Engineer: The target is a bacterial conserved domain protein: MLLKDNQELQLIKNSIIEGMLDYIVNDDNPAYTKADVEEFDRILEEHLLALSKTENKNSAMKCVKMTVIKLNQLNQKAGEELIETDQREGICEYIIKAGVLLGFNNENEDITEEWREW

The starting nanobody, numbered sequentially along its chain, is: QVKLEESGGGLVQAGGSLRLSCAASERSPGFTAMAWFRQAPGAEREFVAVILRLTGSAYYADSVKGRFTISRDNAKVTVYLQMNNLKREDTAVYFCAVMVTHSFRPLSEDFDYWGQGTQVTVSS

The two are predicted to dock like this:
Amino acid sequence: MLLKDNQELQLIKNSIIEGMLDYIVNDDNPAYTKADVEEFDRILEEHLLALSKTENKNSAMKCVKMTVIKLNQLNQKAGEELIETDQREGICEYIIKAGVLLGFNNENEDITEEWREW
Amino acid sequence: QVKLEESGGGLVQAGGSLRLSCAASERSPGFTAMAWFRQAPGAEREFVAVILRLTGSAYYADSVKGRFTISRDNAKVTVYLQMNNLKREDTAVYFCAVMVTHSFRPLSEDFDYWGQGTQVTVSS
């Protein structure tokens, strides 16, 4: 089974996206745009592709670092308003679960904490 | 307050099909997901399927994948559960639920409004 086809990962990502889109639709002057949400989606999907090509924990952690840094940059572009508490929790679960599915980490490891700025 | 009304339950032989419906009595622009849960006698309520409002994406418990399909009516706040190839272990009261807050997991505590339930009984 490919990571991109894992229902639980897709549910996590699309639930975050659902909230971002709902915010944009209901806010008179939203802090970020649908294009930002599309970039968020792309970053998480590219993470799954890159992680699937890794063969050990060291290279898997480099993928995690890169993804977190991209998310730092996207959030900064959005005035620090794209990733709030609910999004942070979902993103961390997504990244952690992808690593668990490939056998690189366990569920209790917050492998994103070192690099995330959100 | 949203009130949810399930229909379509009943008695069916194993291998048969049923279609459940859930209609909301009021439209709520704030809901994010609609779902089905079920509870067999003496068991805890368990997740069956969920559909997201804006993306339309659907997700299923492993026990029903490939047999059940959740869908919604574009014109109404109505959700359906098509249940095919029913098994004895599918016997339960099926509940419709609506989430108005965002959650990344289909946990029962994340759903804000619940229907009364409709009985599905699968006979051998």
């Amino acid at each position: 089974m490919l990571l991109k086809d894992n229902q639980e990962l897709q549910l996590i990502k699309n639930s975050i996206i659902e909230g971002m889109l709902d915010y944009i639709v209901n806010d008179d002057n939203p802090a970020y745009t649908k294009a930002d949400v599309e970039e968020f989606d792309r970053i998480l999907e590219e993470h799954l592709l890159a992680l699937s090509k890794t063969e050990n924990k060291n290279s898997a952690m480099k993928c995690v670092k890169m993804t977190v840094i991209k998310l730092n940059q996207l959030n900064q572009k959005a005035g620090e308003e794209l990733i709030e508490t609910d999004q942070r929790e979902g993103i961390c679960e997504y990244i952690i679960k992808a690593g668990v599915l490939l056998g690189f980490n366990n569920e209790n490891e917050d492998i994103t904490e070192e690099w995330r700025e959100w | 307050q949203v009130k949810l009304e399930e229909s379509g339950g009943g008695l069916v032989q194993a291998g048969g099909s049923l279609r459940l419906s859930c209609a909301a009595s009021e439209r709520s622009p704030g809901f994010t997901a609609m779902a089905w849960f079920r509870q067999a006698p003496g068991a805890e309520r368990e997740f069956v399927a969920v559909i997201l409002r804006l993306t339309g994406s659907a997700y299923y418990a492993d026990s029903v994948k490939g047999r059940f399909t959740i869908s919604r009516d574009n014109a109404k706040v109505t959700v359906y559960l098509q249940m095919n190839n029913l098994k004895r272990e599918d016997t339960a009261v099926y509940f419709c639920a609506v989430m108005v807050t965002h959650s990344f997991r289909p946990l029962s505590e994340d759903f804000d409004y619940w229907g009364q339930g409709t009985q599905v009984t699968v006979s051998s």

Every structure and binding outcome here comes from prediction, and none from measurement.

Is binding to the target preserved, improved, or reduced following L52I/S57T in the nanobody?

Analyst: Reduced, the prediction says. In the binder's CDR2 loop, L52 rests against target L11 and N14, while S57 only grazes N14. The variant has no reliable bound position, so its contacts cannot show which mutation is responsible. The starting design remains the incumbent.

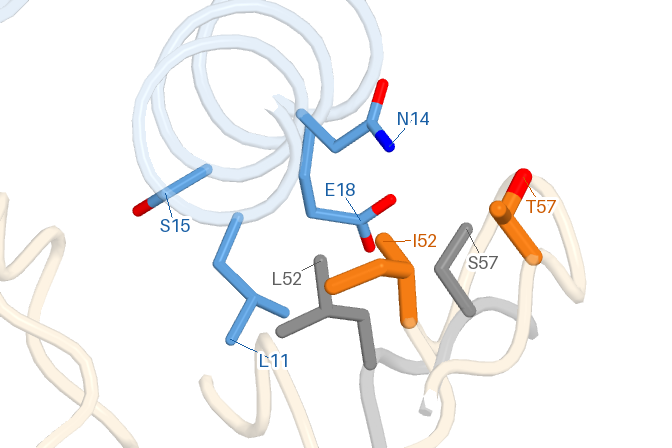
L52I/S57T near target L11, N14, S15 and E18, with old side chains gray, new ones orange and target residues blue. Dashes in these pictures mark polar contacts in a single prediction; some don't hold up in repeat predictions, and the text doesn't count them.

Engineer: With T55L, does the binder become less sticky toward the target?

Analyst: No, it is predicted to become far stickier. In CDR2, T55 offers only a backbone hydrogen bond to target E18. Leucine keeps that bond and packs against target N14, I17, E18 and L21, probably burying a nonpolar patch of helix that threonine leaves uncovered. Elsewhere in the binder, L52 gains contact with target E18, H102 loses it, and S103 loses its backbone bond to target S15. T55L carries forward.

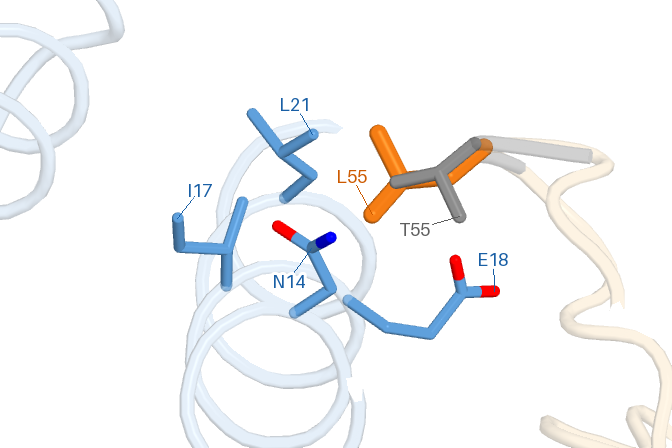
T55L beside target N14, I17, E18 and L21.

Engineer: Should I expect L55R to boost binding?

Analyst: No, expect a steep decline. Leucine's fit against target N14, I17, E18 and L21 gives way to a complex that cannot be modelled with confidence. Arginine might seem a partner for E18, but its charged tip probably suits the greasy I17 and L21 poorly. The binder keeps L55.

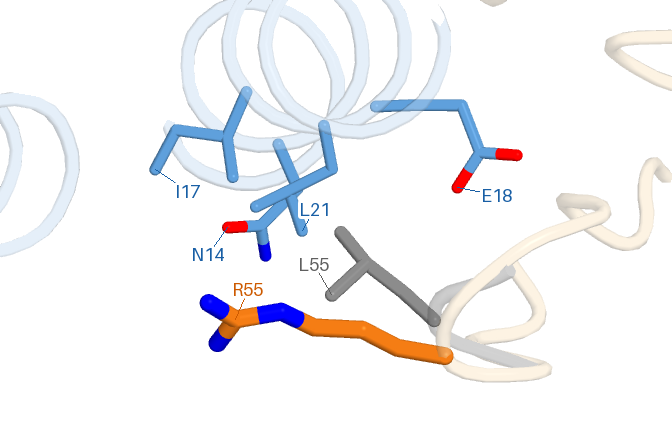
L55R laid onto the earlier design's pose, by target N14, I17, E18 and L21.

Engineer: Does L52K/F104L preserve, improve, or reduce binding?

Analyst: It greatly reduces predicted binding. The incumbent's L52 touches target N14 and E18, and its F104, in CDR3, lies against target I12, E89, G90 and E93. No dependable pose emerges for the variant. A charge at a packed position or the loss of the aromatic ring could each be costly. Neither mutation is kept.

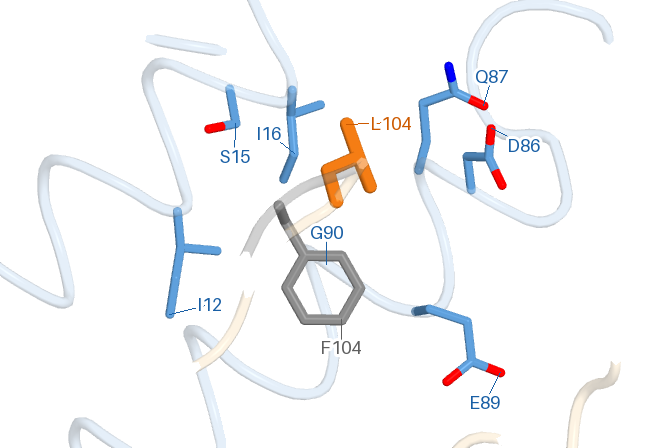
F104L among target I12, S15, D86, E89 and G90.

Engineer: Does L54D/F104Y/P106L make the binder less sticky?

Analyst: Yes, much less sticky in the prediction, so the incumbent stays. Binder L54 lies along target E18, L21 and D22, P106 touches target L11, and F104 covers the patch around target G90. Aspartate at 54 could be repelled by the two acidic neighbors, but with three mutations and no trustworthy placement, that is conjecture.

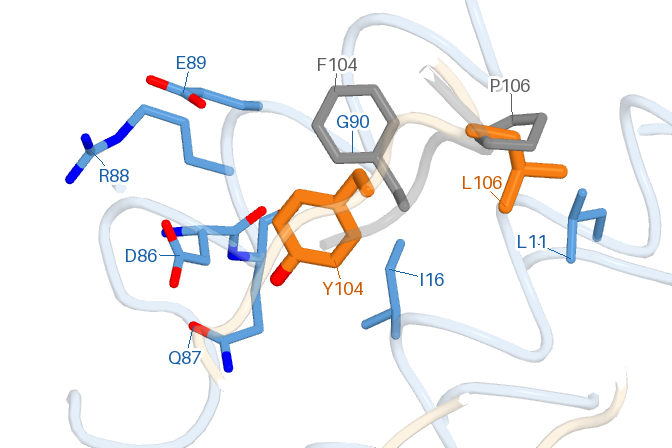
F104Y/P106L laid onto the earlier design's pose, near target L11, I16, D86, E89 and G90.

Engineer: Is Y59W likely to boost binding?

Analyst: No, expect a large decline. Binder Y59, in CDR2, packs against target Q10 and L11 and hydrogen-bonds to N14. Tryptophan touches Q7 and L11 and lacks that bond, while binder L55 loses contact with target L21. The bulkier ring apparently cannot replace tyrosine's pairing of a flat face with a hydroxyl. Y59 stays.

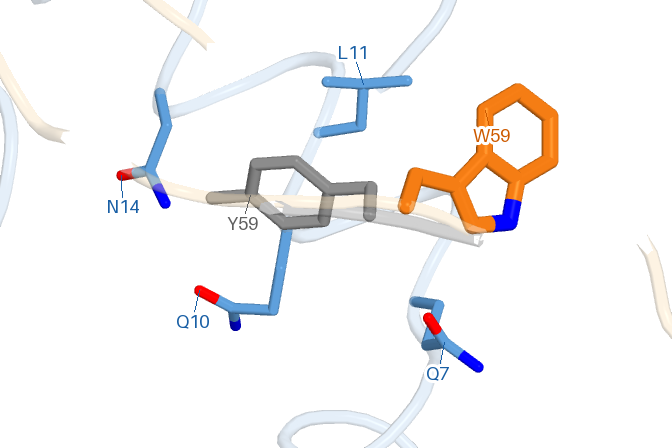
Y59W beside target Q7, Q10, L11 and N14.

Engineer: Is binding preserved, improved, or reduced following Y59T/F104T?

Analyst: Sharply reduced, as modelled. This step replaces two rings with short side chains: one ring lies against target Q10, L11 and N14, the other against target I12, E89, G90 and E93. Threonine may be too small for either site, though the variant's pose is too uncertain to tell. The incumbent stands.

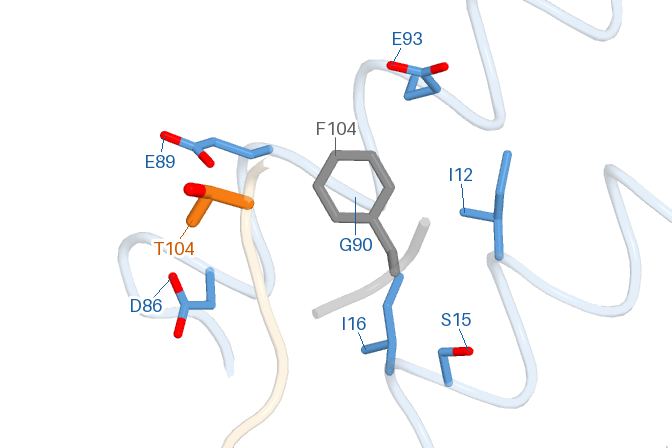
F104T laid onto the earlier design's pose, by target I12, E89, G90 and E93.

Engineer: With L52N/L55Y, is the binder less sticky?

Analyst: Yes, it is computed to be far less sticky. Both binder leucines contact target N14 and E18, and L55 also reaches I17 and L21. The variant cannot be placed convincingly. Asparagine may be too polar or tyrosine too bulky, and this step cannot separate the two. Both leucines remain.

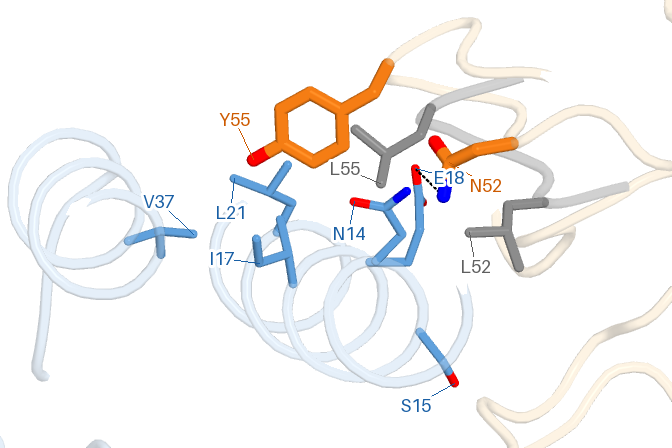
L52N/L55Y near target N14, I17, E18 and L21.

Engineer: Should I expect a boost from G30S/F104W?

Analyst: Yes, a boost is predicted. Binder W104 retains phenylalanine's contacts with target I12, E89, G90 and E93 and adds D86, to which binder H102 now hydrogen-bonds. Position 30, in CDR1, has no stable target contact before or after. The broader ring plausibly covers more surface, although its effect is not isolated from G30S. Both mutations join the incumbent.

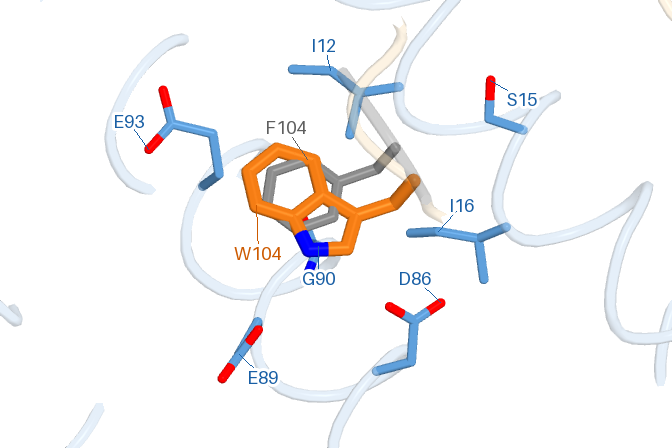
F104W among target I12, D86, E89, G90 and E93.

Engineer: Does L54R/L55T leave binding preserved, improved, or reduced?

Analyst: Heavily reduced, by prediction. Binder R54 keeps leucine's contacts, reaches target V25 and forms a salt bridge with D22. However, T55 gives up the packing against target N14, I17, E18 and L21, retaining only the backbone bond. Binder H102 also loses its hold on target S15. The salt bridge and scattered gains elsewhere seem unable to offset this, consistent with the earlier benefit of T55L alone. The incumbent is unchanged.

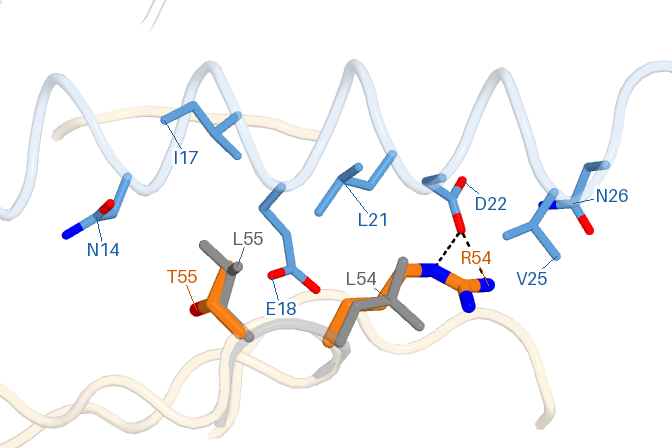
L54R/L55T along target N14, I17, E18, L21, D22 and V25.

Engineer: Does the binder become less sticky with R53K/H102T?

Analyst: No, it is predicted to be stickier. Binder K53 makes the same backbone bond to target E18 as arginine. In CDR3, T102 still touches target G19 but loses histidine's packing against S15 and its hydrogen bonds to D86 and the S15 backbone. These contacts do not explain the gain. Both mutations carry forward.

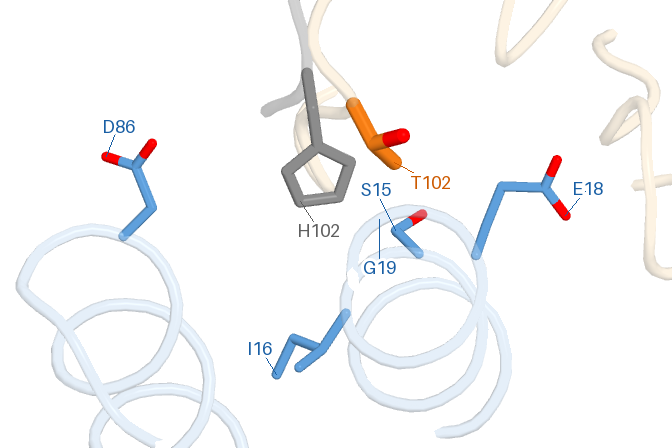
H102T near target S15, G19 and D86.

Engineer: Should L54Y/T102H/P106V boost binding?

Analyst: Yes, expect a boost. Binder Y54 keeps leucine's contacts with target E18, L21 and D22, extends to V25 and hydrogen-bonds to D22, chemistry that suits a partly greasy, partly acidic surface. The restored H102 bonds to the backbone of target S15 and G19 and packs against E18 as well as G19. V106 touches target L11, as proline does, and binder W104 gains backbone bonds to target S15 and D86. The three mutations enter the incumbent together, with their individual shares unknown.

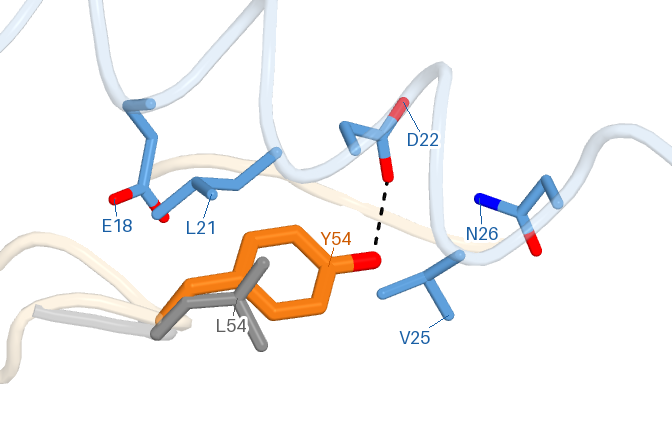
L54Y beside target E18, L21, D22 and V25.

Engineer: Following V50P/H102Y, is binding preserved, improved, or reduced?

Analyst: Greatly reduced, in the model. Binder position 50 only brushes target L11 either way. Y102 contacts target S15, I16, G19 and D86, and some packing appears elsewhere, but binder S103 and W104 lose all their backbone bonds to the target. The larger ring may shift CDR3, or proline may strain the start of CDR2. Neither mutation is retained.

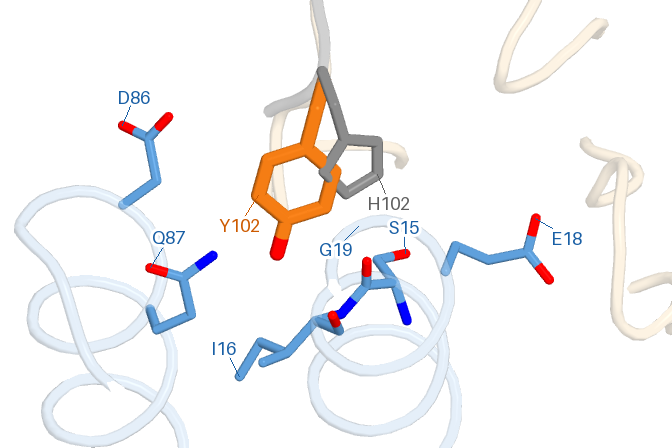
H102Y among target S15, I16, E18, G19 and D86.

Engineer: Is the S30L/Y59L variant less sticky toward the target?

Analyst: Yes, the prediction makes it much less sticky. Binder L59 still touches target Q7 and L11 but lacks tyrosine's Q10 contact and N14 hydrogen bond. L30 loses serine's faint contact with target D22 and N26, and binder S103 and W104 lose their bonds to target S15. The losses at 59 echo Y59W, though S30L may contribute. The incumbent holds.

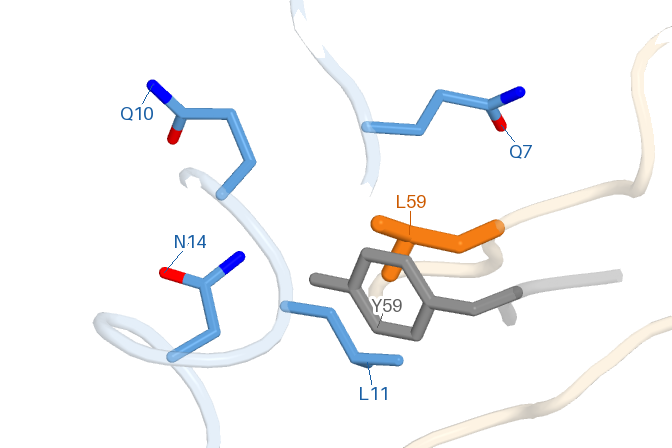
Y59L near target Q7, Q10, L11 and N14.

Engineer: Should I expect T32V/W104Y to strengthen binding?

Analyst: No, expect a large drop. Binder position 32, in CDR1, touches target D22 with either side chain. Y104 gains a hydrogen bond to target E93 but loses tryptophan's packing against I12 and D86 and its backbone bonds to S15 and D86. Binder H102 and S103 each lose a bond too. Tyrosine may span the target's helices less well, though T32V cannot be cleared. T32 and W104 stay.

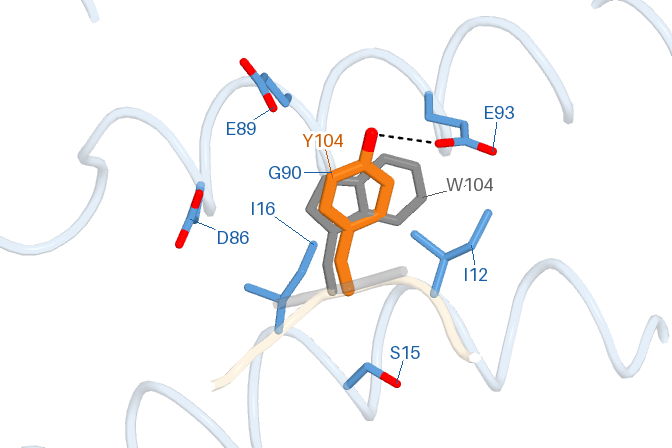
W104Y among target I12, S15, D86, E89, G90 and E93.

Engineer: Does Y59M/S103K preserve, improve, or reduce binding?

Analyst: It sharply reduces predicted binding. Binder M59 keeps target Q7 and L11 but loses Q10 and the bond to N14. K103 merely skims target S15, where serine makes a backbone bond, and neighboring W104 loses both of its backbone bonds. Either the missing tyrosine or a disturbed CDR3 could account for this, and the incumbent remains.

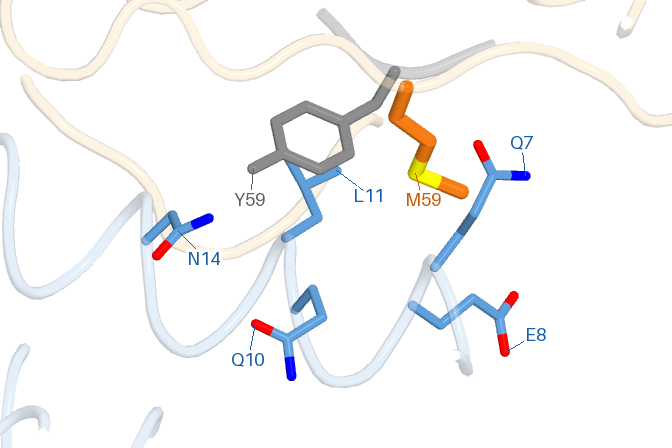
Y59M beside target Q7, Q10, L11 and N14.

Engineer: Which design is best overall?

Analyst: The one carrying G30S/R53K/L54Y/T55L/F104W/P106V, with histidine back at 102. Its interface is modelled with confidence, and it is predicted to bind far better than the start: QVKLEESGGGLVQAGGSLRLSCAASERSPSFTAMAWFRQAPGAEREFVAVILKYLGSAYYADSVKGRFTISRDNAKVTVYLQMNNLKREDTAVYFCAVMVTHSWRVLSEDFDYWGQGTQVTVSS

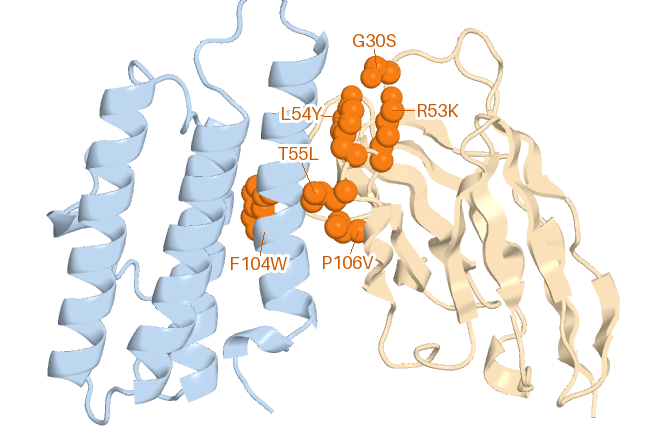
The whole final complex, with the target pale blue, the binder pale orange and side chains that differ from the start as orange spheres.

Engineer: What does this target want from a binder?

Analyst: The predictions favor CDR2 and CDR3 lying closely against its helices. In CDR2, binder positions 53 to 55 make backbone bonds to target E18. The clearest preferences, each backed by a single mutation, are leucine at 55, against target I17 and L21, and tyrosine at 59, covering target L11 while bonding to N14. Leucine at 52 and tyrosine at 54 also look favorable, on evidence from combined mutations.

In CDR3, again from combined mutations, the predictions favor a broad tryptophan at 104, between target I12 and the stretch from D86 to E93. Histidine or threonine fits at 102, serine at 103, and a compact nonpolar residue at 106, against target L11.

They disfavor a charged or small polar side chain at 55, replacing Y59, and combinations that replace L52, shrink position 104 or disrupt CDR3's backbone bonds to target S15 and D86. A new salt bridge or hydrogen bond does not appear to repay the loss of established packing.